The starting design is an antibody Fv whose heavy and light chains sit across the helices and adjoining loops of the BRCT domain of DNA ligase from Prochlorococcus marinus.

Target: QEKLQFSGKTFVITGTMPSLSRANLEELIEREGGKVNSSVSSKTNYLVAGEKPGNKLKKAKELGIKVINEQELMTLISN

Starting design: VH: QVQLVQSGAEVKKPGASVKVSCKAFGYDFTVYVIHWVRQAPGQGLEWVGWIRIELDSTRYAQKFQGRVTMTRDTSISTAYMELSRLRSDDTAVYYCARAGMVGGRKKISWGQGTMVTVSS VL: DIQMTQSPSSVSASVGDRVTIACQASQYIFYILNWYQQRPGKAPQLLIYKADRLASGVPSRFSGSGSGTDFTLTINSLQPEDFATYYCQQLLINPVTFGGGTKLEIK

Here is the predicted structure of the unmutated complex.
């Protein structure tokens, strides 16, 4: 009796990924039970950061939000 | 035991619509995603889309966009796929499926399939 | 869309044989690849997920390998119940796509 692996988890995507578009990543995260928000908050579980991540990366680091890249996200989805 | 029970076979004329149901048993229906996959006679498998039950949110393969609608009724634990403006090449067995985990390993539960025949 | 190419399209083998089936993705898909078995008249059944992970209830004679674009399903010590069609599937990018299938016939 298990939930989807990202159930109750929130993500913010920033910057440009090496392989996948933002839309592809959003769909993948949503399929696994996650939620993608447009802005970082203290309730954000992950920031998925690519190239030129801008101010969202800075805010995530200030709030102690876990920052991962595309490959690390793929590793998490593998479950 | 997780079980998905689909509605019976349908025969339709071109231009009509069909709505296939998929009733879920044995798990918390709202927590999971339902996928729809079809298989034309003698052919391989083709993904149609998925619905996230909790949020009533959907994603469809581009070729079906505008013709397919996936819905659900949580009060009777049932997902639906409706395909409109049917053509003969929509003739296929349509499956619903749910991905989950059993003992730390992935398991996919499938409905028995619904044959939809589109002929003039 | 990502095209998935399976080879061979069919294979005939004896009980006890080792069979390998190949699948190639048209783009890099990491290891986000499933293998399915489909017996005639039945829904598909998941065998392998994430390229090399055994699904629940699947015998250990089935194994998967590969990453990126090239993937292999191996069946060791073929059994009569393994007569079926096998499909690979990428699920990294929508639309989710399947290979064309490999029909395994038991001599």
């Amino acid at each position: 009796q298990e939930k989807l692996q990202f159930s109750g988890k929130t993500f913010v995507i920033t910057g440009t990924m090496p392989s996948l578009s933002r839309a592809n990543l959003e769909e993948l995260i949503e399929r696994e039970g996650g939620k993608v928000n447009s802005s970082v908050s203290s309730k954000t579980n992950y920031l998925v950061a690519g190239e030129k991540p801008g101010n969202k990366l800075k805010k995530a680091k200030e709030l102690g939000i876990k920052v991962i890249n595309e490959q690390e996200l793929m590793t998490l989805i593998s479950n | 035991q997780v079980q998905l029970v689909q509605s019976g076979a349908e025969v339709k004329k071109p231009g009509a619509s069909v709505k296939v149901s998929c009733k879920a048993f044995g798990y918390d229906f709202t927590v999971y995603v339902i996928h729809w996959v079809r298989q034309a006679p003698g052919q391989g498998l083709e993904w149609v889309g998925w619905i996230r039950i909790e949020l009533d949110s959907t994603r469809y393969a581009q070729k079906f966009q505008g013709r397919v609608t996936m819905t659900r009724d949580t009060s009777i634990s049932t997902a639906y796929m409706e395909l409109s403006r049917l053509r003969s090449d929509d003739t296929a067995v349509y499956y619903c499926a749910r991905a989950g985990m059993v003992g730390g390993r992935k398991k996919i539960s499938w409905g028995q399939g619904t044959m939809v025949t589109v002929s003039s | 869309d990502i095209q998935m190419t399976q080879s061979p399209s069919s294979v005939s083998a004896s009980v006890g044989d080792r069979v390998t089936i190949a699948c190639q993705a048209s783009q890099y898909i990491f290891y986000i690849l499933n293998w399915y078995q489909q017996r005639p008249g039945k829904a598909p059944q998941l065998l392998i997920y994430k390229a090399d992970r055994l699904a629940s209830g699947v015998p250990s004679r089935f194994s998967g390998s590969g990453s990126g674009t090239d993937f292999t399903l191996t069946i060791n010590s073929l059994q009569p119940e393994d007569f079926a069609t096998y499909y690979c599937q990428q699920l990294l990018i929508n639309p989710v796509t399947f290979g064309g299938g490999t029909k395994l016939e038991i001599k």

Residues are numbered sequentially along each chain, not by an antibody scheme. Nothing here has been measured: every structure and every outcome is a prediction.

Heavy Y32 lies against the target's N-terminal stretch, while heavy H35, W50 and R59 join light L91 and N94 around the target helix bearing E27, E30 and R31. Heavy R52 reaches the loop just beyond that helix. Light F30, Y31 and K50 cover the target's C-terminal region, and light L92 and I93 rest on target L20. Each variant is built on and compared with the incumbent, the best design so far, which at first is this one.

Seemingly, the variant with light K50V, L91M and N94Y has far lower predicted affinity than the incumbent. Before the change, light K50 rests on target S78, the light L91 backbone hydrogen-bonds to target R31, and light N94 hydrogen-bonds to target E27. The variant has no reliable modelled placement, so its contacts are unknown and the blame cannot be divided.

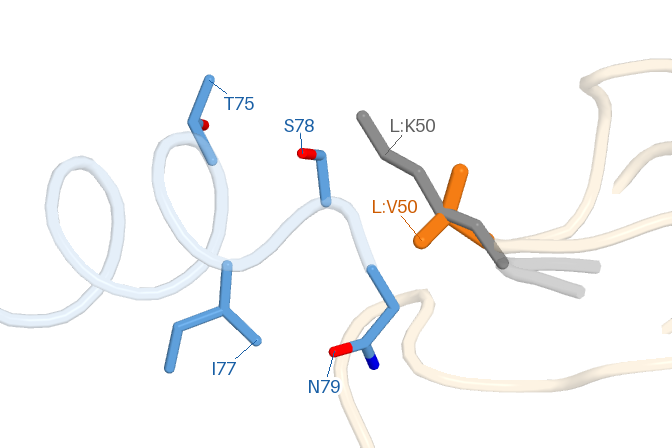
Light K50V near target T75, I77, S78 and N79, with the old side chain gray, the new one orange and target residues blue. In every panel, a dashed line is a polar contact in that particular model; some don't hold up in repeat predictions, and the text doesn't count them.

If the binder is given light F30S, Y49L and L91D, it is predicted to bind worse. Light D91 adds a salt bridge to target R31, and light position 49 still only grazes target S78. Serine, however, gives up the packing of light F30 against target S19, E70, Q71 and M74. That loss may outweigh the new polar contacts, although no substitution is tested alone.

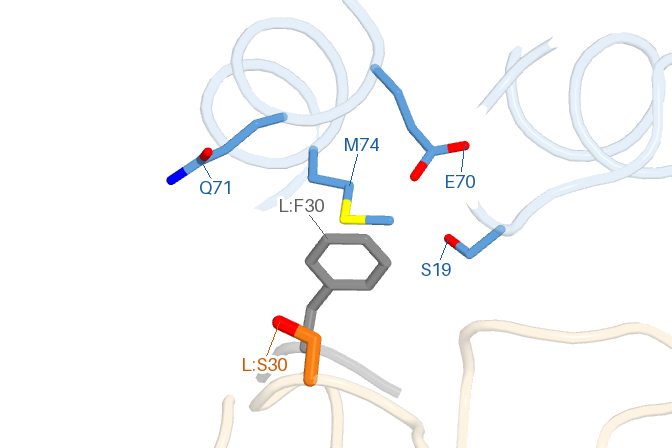
Light F30S beside target S19, E70, Q71 and M74.

In the heavy Y32R variant, the binder's predicted hold is far weaker. The tyrosine hydrogen-bonds to the backbone of target E2 and packs against E2 and L4, whereas arginine yields no trustworthy arrangement. A positive charge looks attractive near a glutamate, but apparently cannot replace the ring's fit.

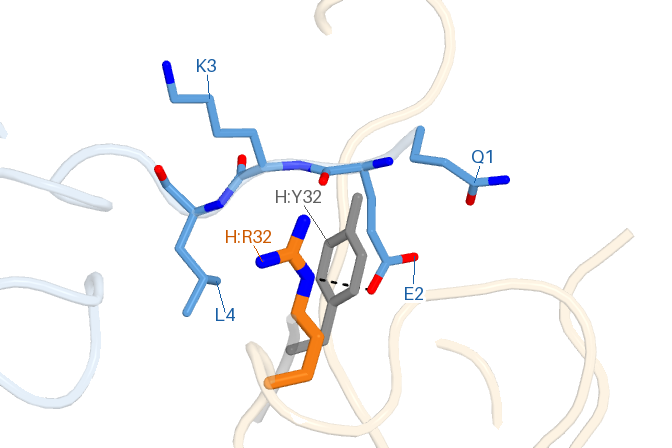
Heavy Y32R with target Q1, E2, K3 and L4.

Introduced into this binder, heavy V33M is a large setback for predicted binding. The valine only brushes target L4 and R31, and with methionine the complex cannot be placed with confidence. Such faint contacts do not explain the drop, though the longer side chain may lack room.

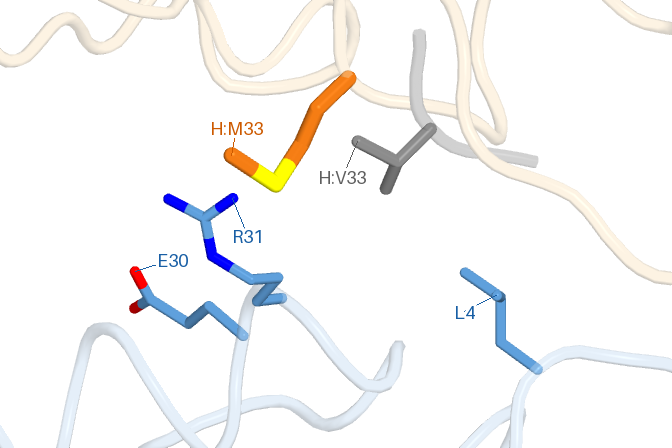
Heavy V33M near target L4, E30 and R31.

The way I read the prediction, combining heavy Y32V, heavy G104Y and light F30M is a large loss for binding. Heavy G104 has no lasting contact to lose, but the other substitutions remove rings that lie on opposite ends of the target's sequence. No dependable pose emerges, and any of the changes could contribute.

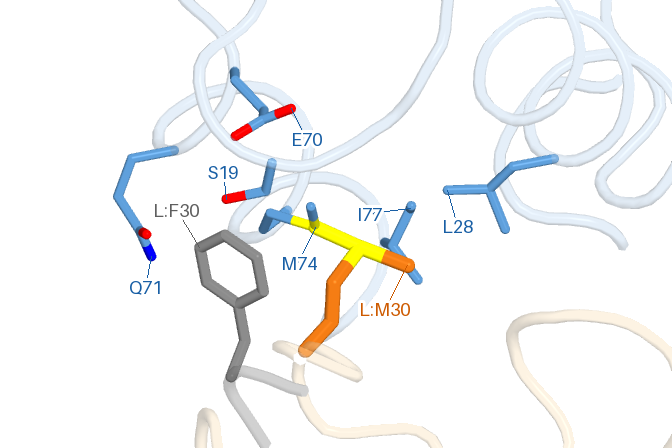
Light F30M among target S19, L28, E70, Q71, M74 and I77.

The heavy Y32G variant's computed affinity is far lower than the incumbent's. Its placement is uncertain, but glycine has no side chain to cover target L4 or reach the backbone of target E2. Since both a long replacement and a minimal one fare badly, the tyrosine itself seems to matter.

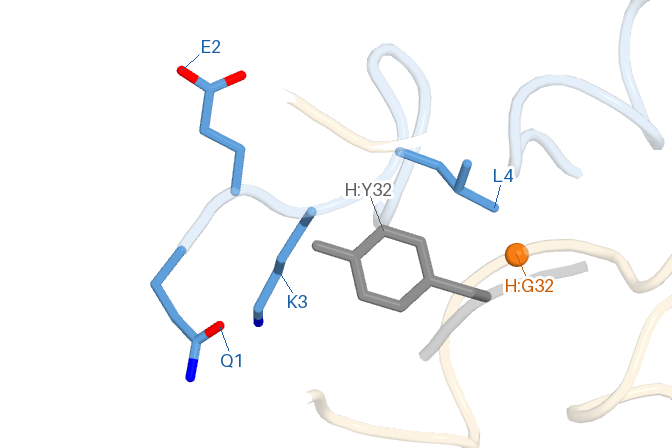
Heavy Y32G, laid onto the earlier design's pose, with target Q1, E2, K3 and L4.

Given light N94G, the binder is expected to bind far worse. The asparagine lies against target E27 and hydrogen-bonds to it, a natural pairing of amide and carboxylate. Glycine leaves the binding geometry unresolved, perhaps because it both removes that bond and loosens CDR-L3.

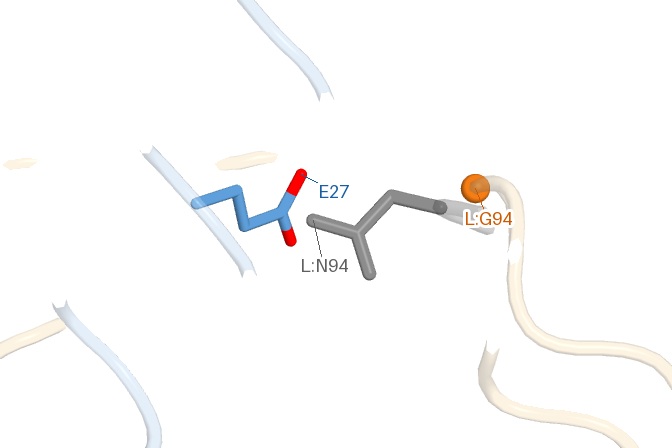
Light N94G beside target E27.

In the variant with heavy W50M, heavy R59K and light Y31W, the modelled hold is far weaker. Heavy M50 still touches target R31 but no longer E30, and heavy K59 keeps the salt bridge to target E27 while losing the one to E30. Light W31 trades a hydrogen bond to target T75 for packing against M74, T75 and S78. Releasing target E30 is a plausible cause, though the effects cannot be separated.

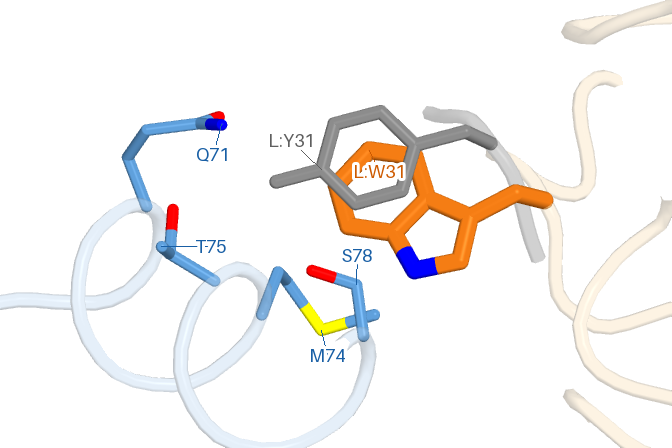
Light Y31W with target Q71, M74, T75 and S78.

Heavy R52I, introduced alone, is a severe setback for predicted binding. The arginine donates hydrogen bonds to the backbone of target G33 and G34, where the absence of side chains eases access. Isoleucine is short and has no side-chain donor, which may be why no convincing complex is modelled.

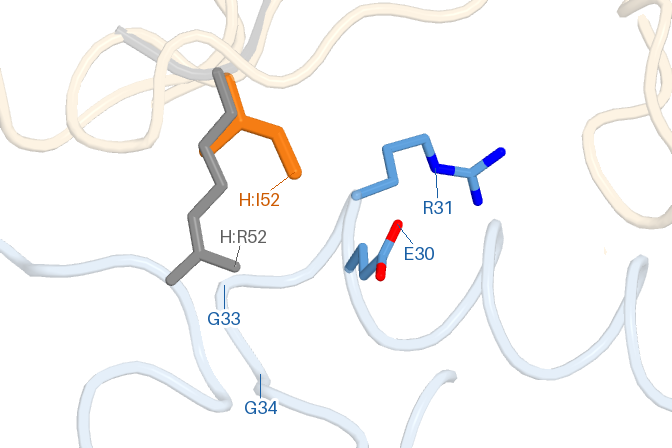
Heavy R52I, laid onto the earlier design's pose, with target E30, R31, G33 and G34.

As I see it, heavy Y32A with heavy G104A and light L92I is a large predicted loss. Heavy Y32 again loses its ring, heavy G104 has no steady partner, and light L92 changes shape where it meets target L20 and M74. The new contacts cannot be trusted. Earlier single substitutions make the tyrosine a suspect without clearing the others.

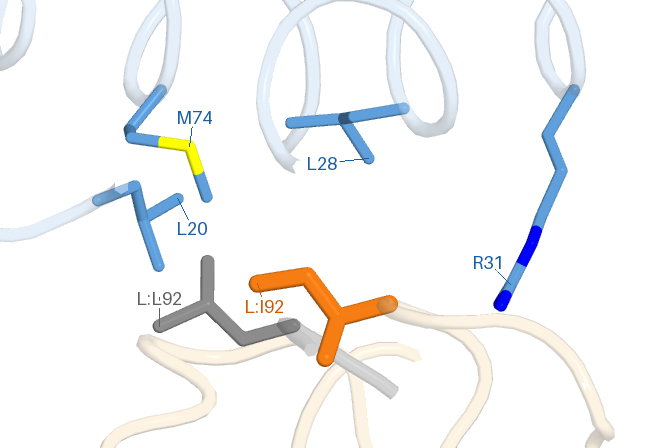
Light L92I among target L20, L28, R31 and M74.

Seemingly, the heavy V31M variant's predicted affinity is about the same as the incumbent's. Valine skims target L4, and methionine merely skims target L4 and S7. This position appears to accept extra length without using it, and the starting design remains the incumbent.

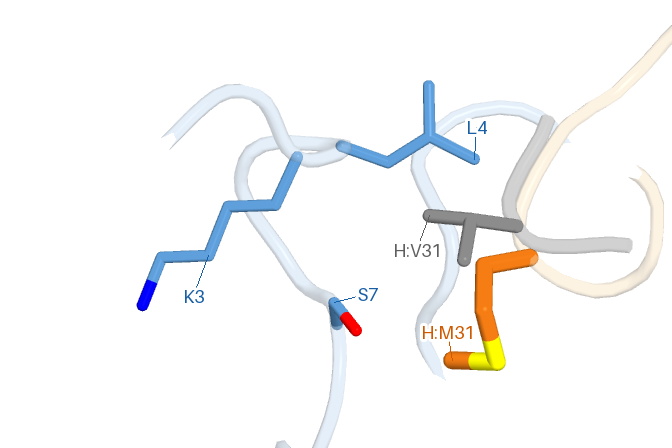
Heavy V31M near target K3, L4 and S7.

If the binder is given light V96H, it is predicted to bind better. Valine hardly reaches target R31, whereas histidine packs against it, and heavy V33 now does too. A flat ring suits arginine's flat guanidinium group, so a snugger enclosure probably outweighs the lost contact between light I93 and target N24. This variant becomes the incumbent.

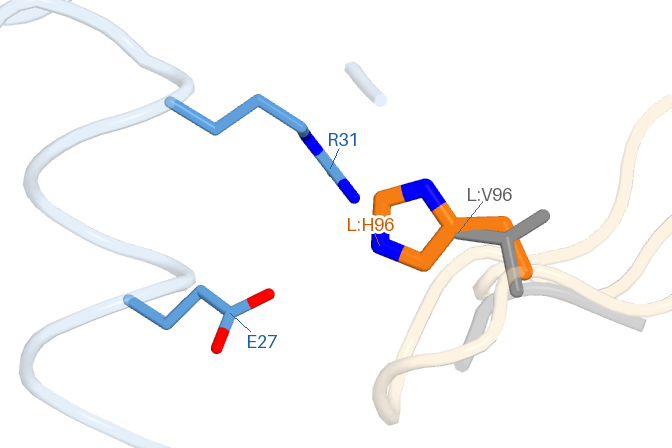
Light V96H beside target E27 and R31.

In the light I32S variant, the predicted hold is essentially unchanged. Isoleucine rests on target I77, while serine only grazes target N79. Nearby, light L91 gains packing against target N79 and the light L92 backbone bonds to target N24, but light F30 leaves target S19 and light Y31 loses its bond to target T75. The exchanges seem to cancel, and the incumbent stays.

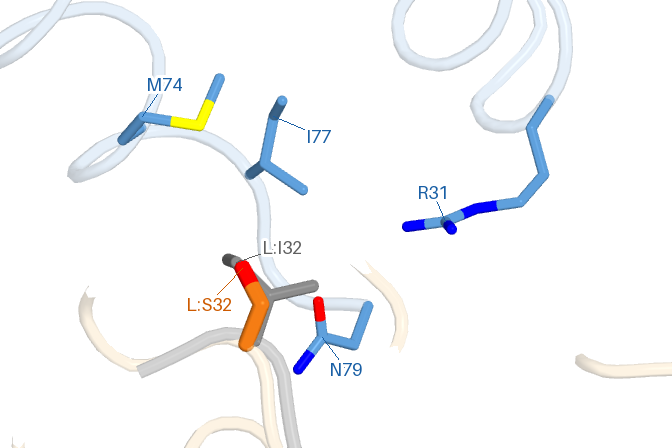
Light I32S with target R31, M74, I77 and N79.

Introduced into the incumbent, heavy R52K is a large setback for computed binding. Arginine here bonds to the backbone of target E30, G33 and G34, but lysine reaches only G34. Target E27 also loses its bonds to heavy R59 and light N94, while gaining one to heavy W50. Taken with the isoleucine result, this suggests that the site needs arginine's spread of hydrogen-bond donors, and that charge alone is insufficient.

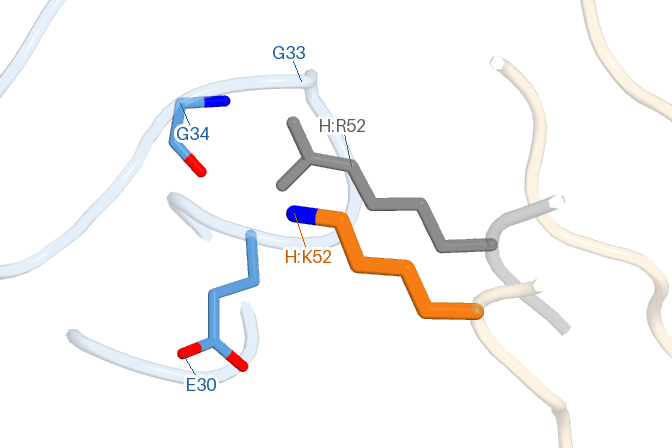
Heavy R52K beside target E30, G33 and G34.

The way I see it, light F30Y, I32S and Y49N together are a predicted gain. Light Y30 keeps a ring on target Q71 and M74, leaves S19 and adds a hydrogen bond to E70. Light N49 bonds to the backbone of target S78, which the tyrosine only brushed. Light S32 again gives up target I77, and heavy K106 gains a salt bridge to target E32 as heavy R59 loses its bridge to target E27. Because light I32S alone is neutral, the gain probably involves at least one of its companions. All three pass into the new incumbent.

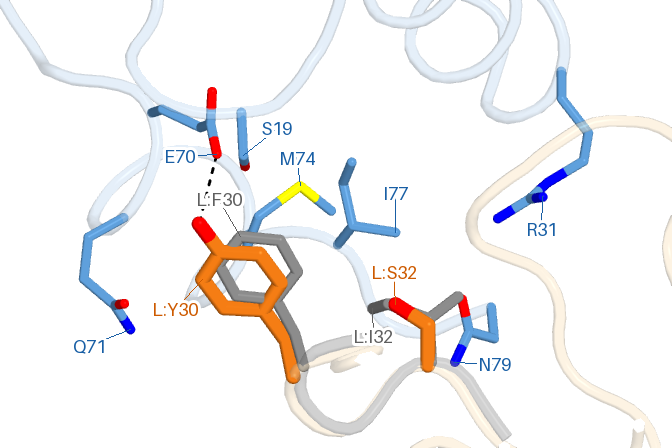
Light F30Y and I32S among target S19, R31, E70, Q71, M74, I77 and N79.

The heavy K106R variant's modelled affinity appears about equal to the incumbent's. Both side chains form a salt bridge with target E32, and arginine swaps packing against target N79 for a hydrogen bond to its backbone. Unlike heavy position 52, this one seems content with either positive residue. The lysine is kept.

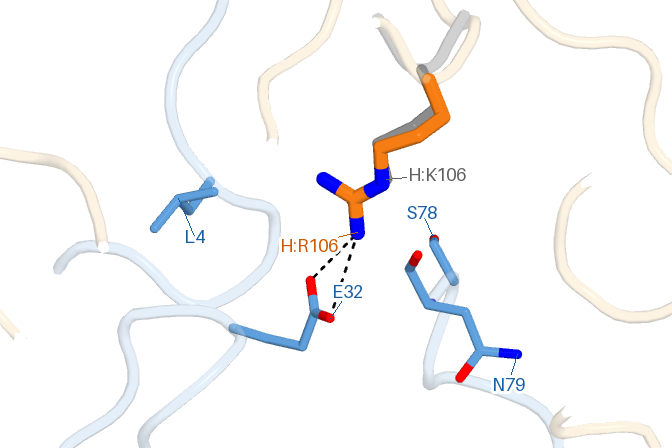
Heavy K106R with target L4, E32, S78 and N79.

Given heavy G100V, the binder is expected to bind better. Glycine makes no steady contact, whereas valine packs against target E2. Around it, heavy R98 gains a salt bridge to that glutamate, and heavy M101 pairs backbone to backbone with target K3 and rests on target Q5. The branched side chain may steady CDR-H3 in a shape that fits the target's N-terminus. The substitution is carried forward.

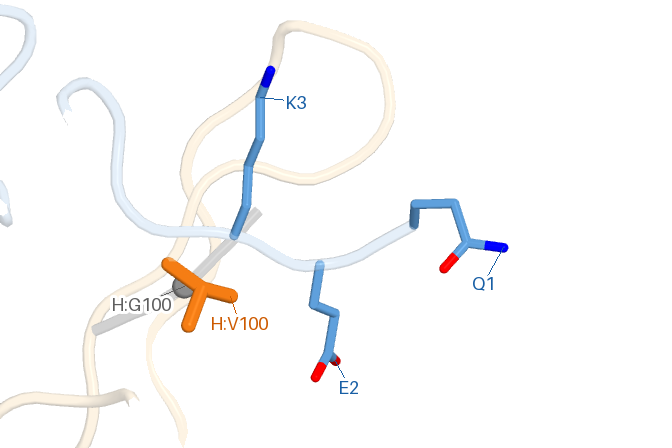
Heavy G100V beside target Q1, E2 and K3.

The best design overall carries heavy G100V and light F30Y, I32S, Y49N and V96H. It is predicted to bind far better than the start, with a confidently modelled interface.

Final design: VH: QVQLVQSGAEVKKPGASVKVSCKAFGYDFTVYVIHWVRQAPGQGLEWVGWIRIELDSTRYAQKFQGRVTMTRDTSISTAYMELSRLRSDDTAVYYCARAVMVGGRKKISWGQGTMVTVSS VL: DIQMTQSPSSVSASVGDRVTIACQASQYIYYSLNWYQQRPGKAPQLLINKADRLASGVPSRFSGSGSGTDFTLTINSLQPEDFATYYCQQLLINPHTFGGGTKLEIK

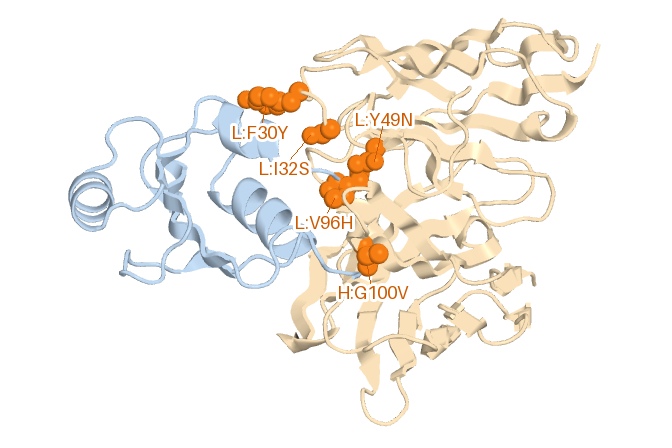
The whole final complex, with the target pale blue, the binder pale orange and the side chains that differ from the start as orange spheres.

The predictions favor a binder that holds both ends of this target and the helix between them. At the target's N-terminus, they favor tyrosine at heavy 32 and valine at heavy 100, with heavy R98 and K107 countering the charge of target E2. Along the helix, they favor histidine at light 96, joining heavy H35 and W50 around target R31, and asparagine at light 94 for target E27. The glycine loop that follows calls for arginine at heavy 52, while lysine and arginine serve equally at heavy 106, opposite target E32.

With less certainty, since the evidence comes from combined substitutions, they favor keeping heavy W50 and R59 near target E30, and placing tyrosine at light 30 and asparagine at light 49 to hydrogen-bond with the target's C-terminal region. They argue against removing the ring at heavy 32, lengthening heavy 33 to methionine, stripping light 94 to glycine, or treating lysine as a stand-in for an arginine that grips the target's backbone.